The binder, an antibody Fv, covers a surface of strands and loops rich in lysine, arginine and histidine. This surface belongs to the hypervirulence associated protein TUDOR domain-containing protein from Agaricomycetes. Every structure and outcome here comes from computation, and none has been measured in the laboratory.

Target sequence: MASSTDIKDKEGEAIHAGDTVYTKIRGGGREGEVETVYDKSGGVVEGSGEGVRIDVKHPPKVVFTDQHGHQVSHNPGTLTHPKK

Starting antibody: VH: QVQLQQPGADLVRPGVSVKLSCKASGYTFTDHPMNWVKQRPGQGLEWIGMIYPIYRDTRLSQKFKDKATLTVDKSSSTAYMQLSSPTSEDSAVYYCARFYMTEDDTDYWGQGTLVTVSA VL: DIVLTQSPASLTVSLGQRATISCRASKSLYDDDINWLEWYQQKPGQPPKLLIYRASNLASGIPARFSGSGSRTDFTLTINPVEADDVATYYCQQGDDLPFTFGGGTKLEIK

Modelled complex:
Amino acid sequence: MASSTDIKDKEGEAIHAGDTVYTKIRGGGREGEVETVYDKSGGVVEGSGEGVRIDVKHPPKVVFTDQHGHQVSHNPGTLTHPKK
Amino acid sequence: QVQLQQPGADLVRPGVSVKLSCKASGYTFTDHPMNWVKQRPGQGLEWIGMIYPIYRDTRLSQKFKDKATLTVDKSSSTAYMQLSSPTSEDSAVYYCARFYMTEDDTDYWGQGTLVTVSA
Amino acid sequence: DIVLTQSPASLTVSLGQRATISCRASKSLYDDDINWLEWYQQKPGQPPKLLIYRASNLASGIPARFSGSGSRTDFTLTINPVEADDVATYYCQQGDDLPFTFGGGTKLEIK
Repeated sequence: MASSTDIKDKEGEAIHAGDTVYTKIRGGGREGEVETVYDKSGGVVEGSGEGVRIDVKHPPKVVFTDQHGHQVSHNPGTLTHPKK
Repeated sequence: QVQLQQPGADLVRPGVSVKLSCKASGYTFTDHPMNWVKQRPGQGLEWIGMIYPIYRDTRLSQKFKDKATLTVDKSSSTAYMQLSSPTSEDSAVYYCARFYMTEDDTDYWGQGTLVTVSA
Repeated sequence: DIVLTQSPASLTVSLGQRATISCRASKSLYDDDINWLEWYQQKPGQPPKLLIYRASNLASGIPARFSGSGSRTDFTLTINPVEADDVATYYCQQGDDLPFTFGGGTKLEIK
């Protein structure tokens, strides 16, 4: 049984630190490895949060560094785990 | 009350580089990329590029790669676009704009700076 | 670069009538369950104003008589009913990929 505390992507897959995630935004896609996951309360549930250099607002959020070296945060429900 | 303040006009001699400013207020300047858009009289809109102030990383349209340089001053929340070697083709209104992002429901645009390249 | 072709180039309608403006993209703008197409209104001496984002979402402060529809390569802006304040040039803009590109514009006039 899936836990109600699991943070899930758009397709219902649980998001863990080290996962590759993808999201589309205006102007292109962003892709990278998950560094930190914040739950709805703003608590860290994956990763350590120590390397987060951006202001993370309105949790839940997933933090990763994209292919351009930009650390970004996105709502978990906007992310997918891309196919290999 | 996001505001992007641009000077209304700038008169420029051919070949003399000009640096256009866009002062942002009402939001955290480093949270949003700043876009620049050109519009010549009687013509449509052309995206020049954008800069991410937190990283000073830029994305430029290929057409403007050798014409425009985008910079920021984080301490004054001001974005800049420098036009190199201006010609009459560079006479236009130049807008700065904060385009909507995932959690936004609108854009914010400056009023534009009219650049006139005189003989 | 993604080319956007607007039609018509100019449009004259009666006050209270329906105006329809078309935008066609050179490739599909559909990605991640979203159509990445914006509509802007521009009046002389003013910056563009966002009307519609992601093909069909009404931007903040825009009256409901503006609507957007379409998908992939074919998009429509509808103004119904047209009011005197709607005299402007309308642009579509694709937000799918860089460089961002705009349509050539459609001038709306009231007869």

Numbering is sequential along each chain rather than by an antibody scheme. Each mutant is compared with the baseline, the best design so far.

## Mutant 1

What follows from heavy-chain Tyr52→His with light-chain Gln93→Lys/Phe100→Met?

Prediction: Binding is greatly reduced, and no reliable pose emerges. In the baseline, heavy-chain Tyr52 rests against target His70, while light-chain Gln93 hydrogen-bonds to target Arg26 and Phe100 lies against Arg26 and Gly27. Lysine may repel the arginine, but the three effects cannot be separated.

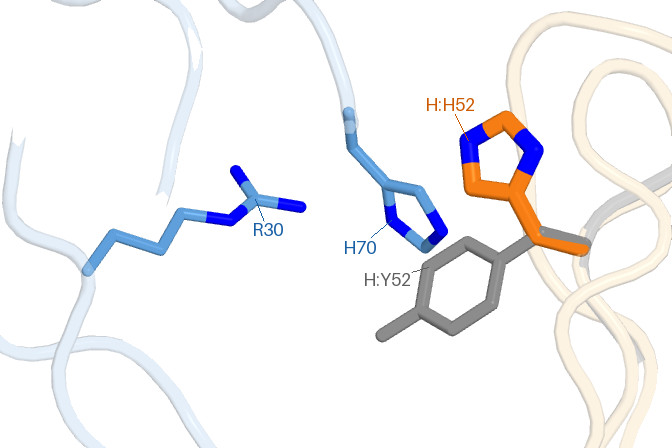
Heavy-chain Tyr52→His overlaid on the baseline pose near target Arg30 and His70, with the old side chain gray, the new one orange and target residues blue. Each close-up shows one of several predicted models, with close polar atoms joined by dashes; the description keeps to bonds found in a majority of the models.

## Mutant 2

How does light-chain Trp36→Asp/Gly95→Leu fare?

Prediction: The calculation strongly disfavors it and finds no dependable pose. Light-chain Trp36 in CDR-L1 covers target Lys24, Ile25 and Arg26, a span aspartate is too small to match. Light-chain Gly95 in CDR-L3 hydrogen-bonds to target Gly27, backbone to backbone, where leucine may crowd the approach.

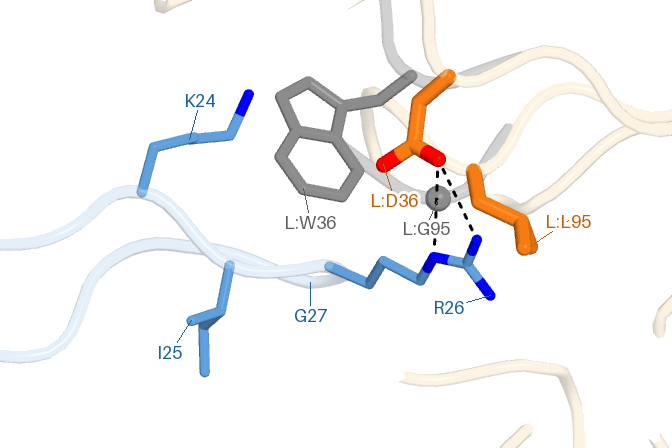
Light-chain Trp36→Asp/Gly95→Leu beside target Lys24, Ile25, Arg26 and Gly27.

## Mutant 3

What does heavy-chain Tyr55→Asp do in CDR-H2?

Prediction: It is computed to be favorable and becomes the baseline. The tyrosine touches target His70 and hydrogen-bonds to the Gln71 backbone, whereas aspartate contacts and hydrogen-bonds to target His68. Heavy-chain Tyr52 and Ile54 also reach that histidine, and Thr30 gains a backbone hydrogen bond to target His70. This resettling apparently outweighs the loss of heavy-chain Asp57's contacts with target His70 and light-chain Asp31's salt bridge to target Lys24.

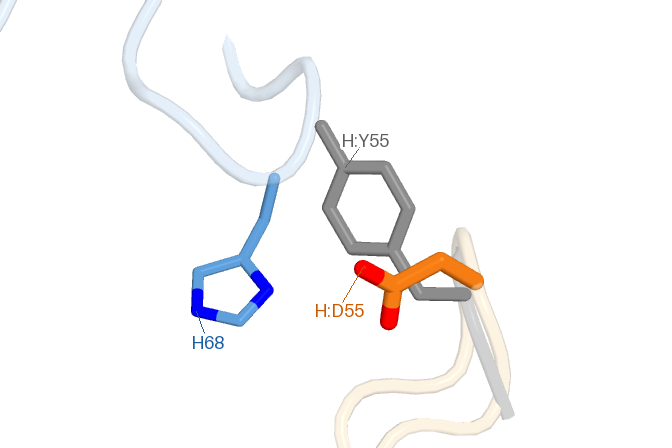
Heavy-chain Tyr55→Asp near target His68, with the old binder overlaid on the new pose.

## Mutant 4

What about heavy-chain Met101→Glu in CDR-H3?

Prediction: Binding is essentially unchanged, so the baseline stays. Methionine only grazes target Ile25 and Arg30, while glutamate forms a salt bridge with Arg30. However, target Arg26 loses its salt bridge to heavy-chain Asp107 and its hydrogen bond to light-chain Tyr40, which may cancel the gain.

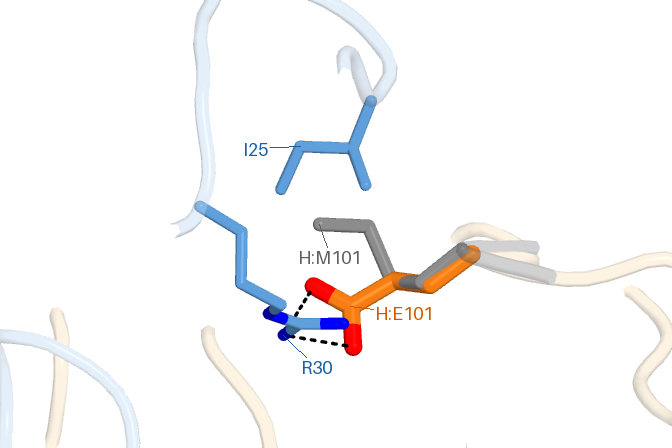
Heavy-chain Met101→Glu beside target Ile25 and Arg30.

## Mutant 5

Where does heavy-chain Tyr52→Asn/Asp55→Val with light-chain Gln93→Tyr lead?

Prediction: The combination is computed to be highly unfavorable, leaving the pose uncertain. It removes the heavy-chain ring lying against target His68 and His70, and valine cannot reproduce aspartate's hydrogen bond to His68. It also replaces a light-chain partner of target Arg26. Any of these could matter.

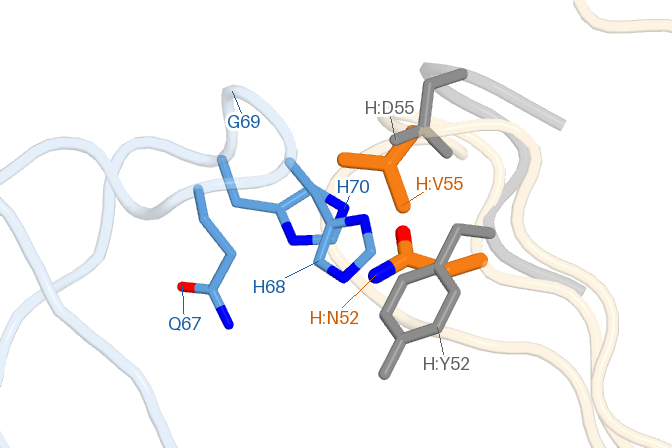
Heavy-chain Tyr52→Asn/Asp55→Val overlaid on the baseline pose near target Gln67, His68, Gly69 and His70.

## Mutant 6

What happens with heavy-chain Phe99→Arg in CDR-H3?

Prediction: This single substitution sharply reduces binding, and no convincing pose is found. Phenylalanine sits against target Arg26, and aromatic rings are good neighbors for arginine. A second positive charge there probably brings repulsion.

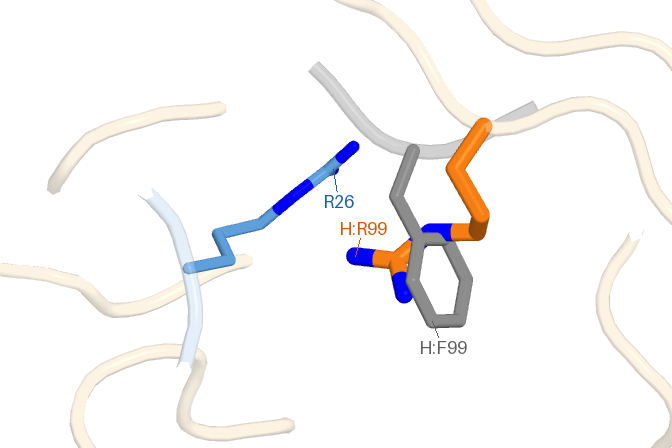
Heavy-chain Phe99→Arg beside target Arg26.

## Mutant 7

How do heavy-chain Phe99→Pro and light-chain Asp32→Pro perform together?

Prediction: The pair is disfavored by the calculation. Heavy-chain Pro99 scarcely reaches target Arg26, which also loses its bonds to heavy-chain Asp107 and light-chain Tyr40. Light-chain Pro32 still touches target Lys24 but lacks the charge for aspartate's salt bridge to target Lys10.

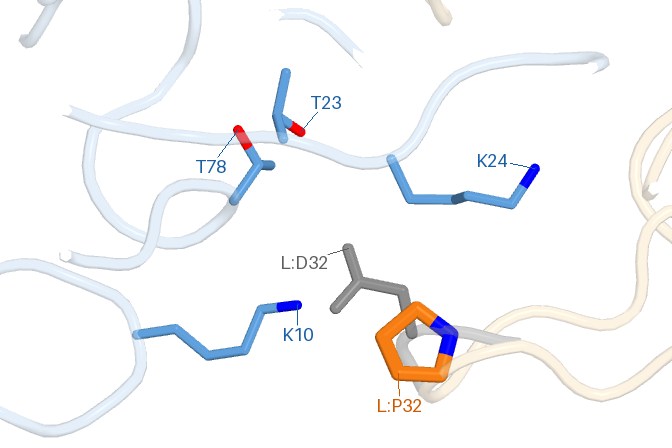
Light-chain Asp32→Pro near target Lys10, Thr23, Lys24 and Thr78.

## Mutant 8

What comes of heavy-chain Pro53→Thr/Thr58→Ile/Met101→Glu?

Prediction: Binding is improved, and all three substitutions enter the baseline. Heavy-chain Glu101 again pairs with target Arg30, and the same two bonds to target Arg26 go. In CDR-H2, Thr53 now brushes target His70, while position 58 makes no lasting contact before or after. Heavy-chain Asp31 gains a backbone hydrogen bond to target His70, and light-chain Asp31 recovers its salt bridge to target Lys24, though heavy-chain Ile54 leaves target His68. Since the glutamate alone is neutral, the CDR-H2 changes probably contribute, perhaps by reshaping that loop.

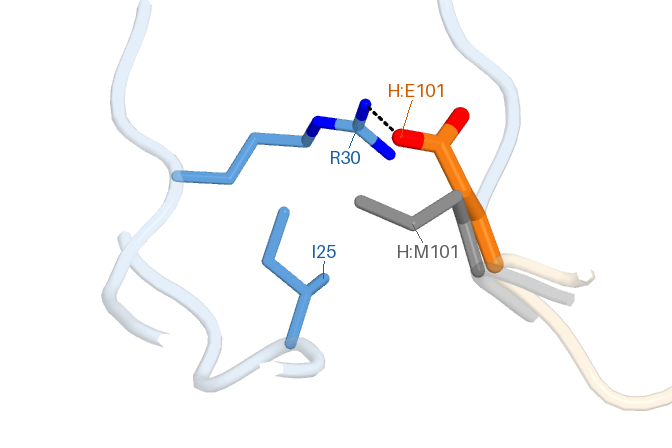
Heavy-chain Met101→Glu near target Ile25 and Arg30.

## Mutant 9

What is the effect of heavy-chain Glu101→Gln with light-chain Asp96→Leu/Leu98→Phe?

Prediction: Binding is much reduced, and the pose shifts. Two salt bridges go with the acids: heavy-chain Glu101 to target Arg30, and light-chain Asp96 to target Lys24. Their replacements only skim the surface, and light-chain Phe98 loses leucine's contact with target Gly27. Neutral side chains plausibly suit this basic patch less well.

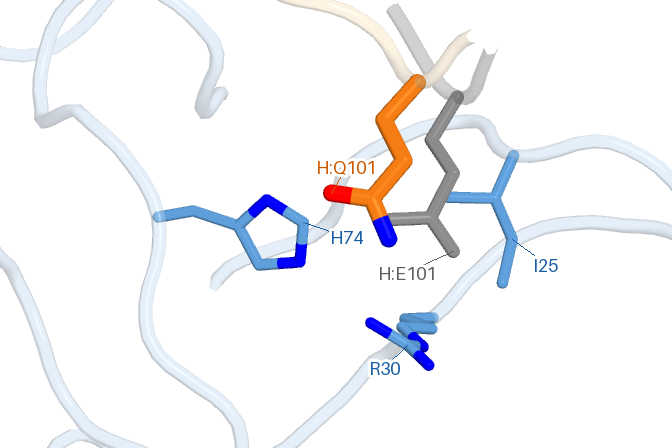
Heavy-chain Glu101→Gln near target Ile25, Arg30 and His74, with the old binder overlaid on the new pose.

## Mutant 10

How is light-chain Asp33→Leu/Gly95→Tyr/Phe100→Asp judged?

Prediction: The calculation heavily disfavors it. Light-chain Tyr95 keeps the backbone bond to target Gly27 and adds contact with target Arg26, with which light-chain Asp100 forms a salt bridge. But Leu33 gives up the salt bridge to target Lys10, and the phenylalanine's packing disappears. Light-chain Asp31 and Asp32 also stop packing against target Lys24. The new contacts seemingly cannot repay these losses.

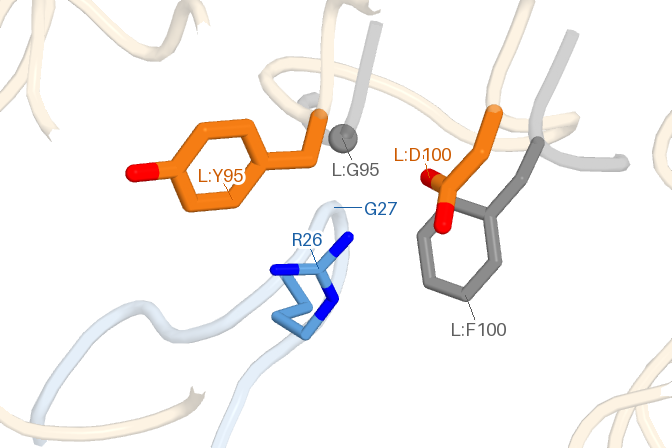
Light-chain Gly95→Tyr/Phe100→Asp beside target Arg26 and Gly27.

## Mutant 11

What does light-chain Leu98→Ile do in CDR-L3?

Prediction: Binding stays about level, and leucine is retained. Isoleucine touches target Gly27 more lightly, and light-chain Glu38 loses its packing against target Arg26. This position appears to tolerate a small change in hydrophobic shape.

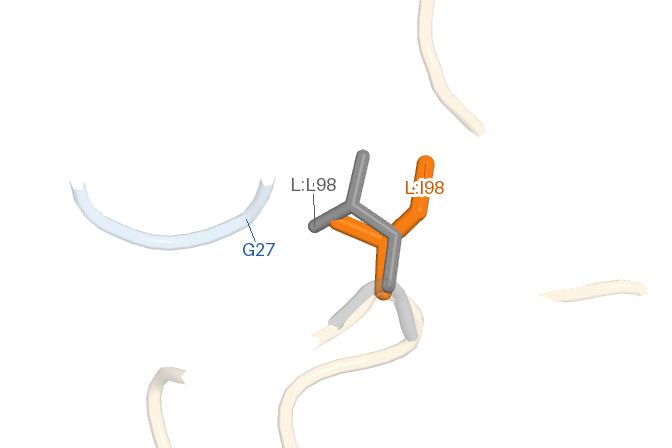
Light-chain Leu98→Ile beside target Gly27.

## Mutant 12

What results from heavy-chain Thr102→Pro with light-chain Asp33→Gly?

Prediction: The mutant is computed to be very unfavorable. Threonine only grazes target Ser73 and His74, while proline settles against target Ile25 and His74. Further along CDR-H3, however, Glu103 loses a hydrogen bond to target Asn75, and Asp104 loses its bonds to target His58 and Lys61, perhaps because proline constrains the loop. Light-chain Gly33 also forfeits the salt bridge to target Lys10.

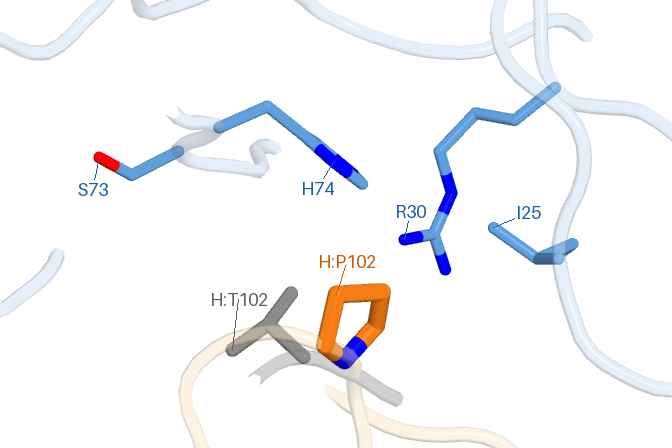
Heavy-chain Thr102→Pro near target Ile25, Arg30, Ser73 and His74.

## Mutant 13

And light-chain Trp36→Pro?

Prediction: Binding is reduced. Proline makes no sustained contact where tryptophan spans target Lys24, Ile25 and Arg26. Light-chain Asp32 and Ile34 gain contacts with target Lys24, and heavy-chain Asp107 pairs with target Arg26 again, but these apparently cannot replace the broad ring.

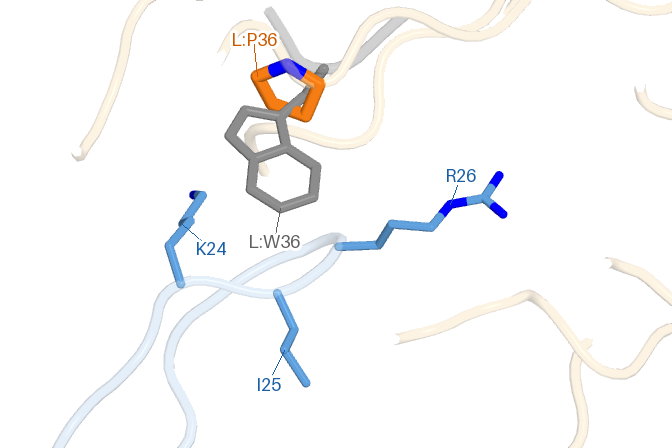
Light-chain Trp36→Pro beside target Lys24, Ile25 and Arg26.

## Mutant 14

How does heavy-chain Asp55→Lys/Asp107→Asn turn out?

Prediction: The pair is favored by the calculation and becomes the baseline. Heavy-chain Lys55 stays against target His68 and reaches the Gln67 backbone with a hydrogen bond, while heavy-chain Asp57 takes over hydrogen bonding to His68. Position 107 has no stable target contact before or after. The gain comes despite heavy-chain Phe99 loosening from target Arg26 and light-chain Asp33 losing its salt bridge to target Lys10. Neither substitution is tested alone, so the credit is uncertain.

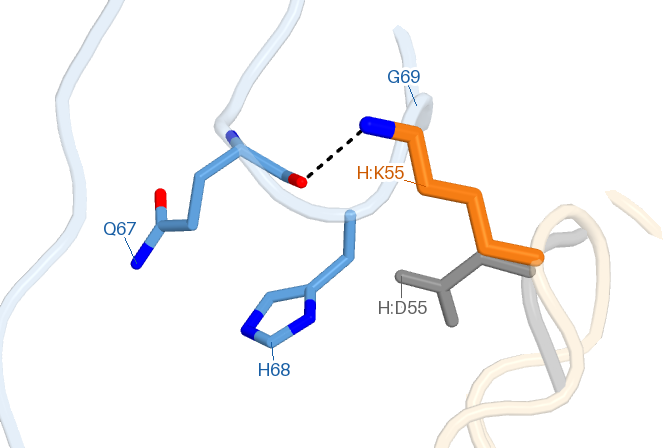
Heavy-chain Asp55→Lys near target Gln67, His68 and Gly69.

## Mutant 15

What follows from heavy-chain Phe99→Leu/Tyr100→Trp with light-chain Gln94→Leu?

Prediction: Binding is greatly reduced. Heavy-chain Trp100 lies against target Arg26 as tyrosine does, and the other two positions still barely reach it. Light-chain Asp31 and Leu98 lose packing against target Lys24 and Gly27 respectively, while light-chain Asp96 gains a backbone bond to target Gly28. These modest changes do not explain so large a drop.

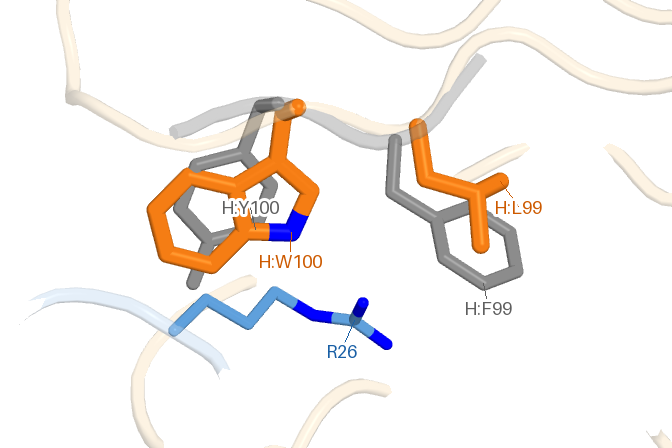
Heavy-chain Phe99→Leu/Tyr100→Trp beside target Arg26.

## What the target wants

The best design is mutant 14, which carries heavy-chain Pro53→Thr/Tyr55→Lys/Thr58→Ile/Met101→Glu/Asp107→Asn and the original light chain. Its predicted binding is much improved over the start, with a confidently modelled interface.

Final antibody: VH: QVQLQQPGADLVRPGVSVKLSCKASGYTFTDHPMNWVKQRPGQGLEWIGMIYTIKRDIRLSQKFKDKATLTVDKSSSTAYMQLSSPTSEDSAVYYCARFYETEDDTNYWGQGTLVTVSA VL: DIVLTQSPASLTVSLGQRATISCRASKSLYDDDINWLEWYQQKPGQPPKLLIYRASNLASGIPARFSGSGSRTDFTLTINPVEADDVATYYCQQGDDLPFTFGGGTKLEIK

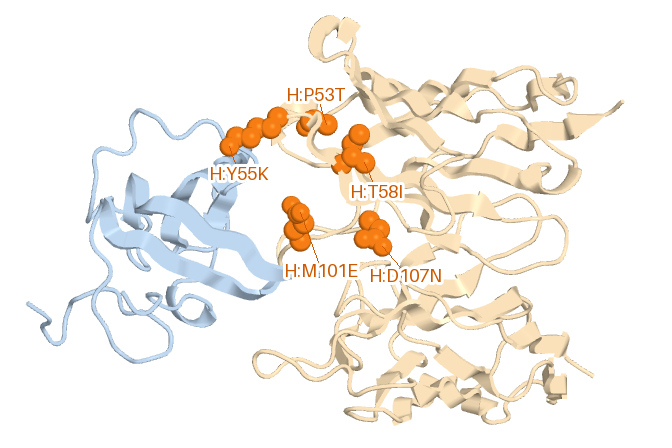
The final complex, with the target pale blue, the binder pale orange and side chains that differ from the start as orange spheres.

The predictions favor keeping the aromatic and polar setting around target Arg26: heavy-chain Phe99 and Tyr100, and light-chain Trp36, Glu38, Gln93 and Phe100. Single substitutions support Phe99 and Trp36 directly, while the case for the others rests on contacts or combined changes. Beside target Gly27, the favored designs keep light-chain Gly95 and an aliphatic residue at light-chain 98.

Acids meet the surrounding positive charges: light-chain Asp31 and Asp96 at target Lys24, light-chain Asp32 at target Lys10, heavy-chain Glu101 at target Arg30, and heavy-chain Asp104 at target Lys61. At target His68 and His70, the predictions favor heavy-chain Tyr52 for packing and hydrogen-bonding partners at heavy-chain 55 and 57, with either charge accepted at 55.

The calculations argue against placing a positive charge beside target Arg26, stripping away its aromatic neighbors, or counting on an added salt bridge when existing contacts are lost in exchange.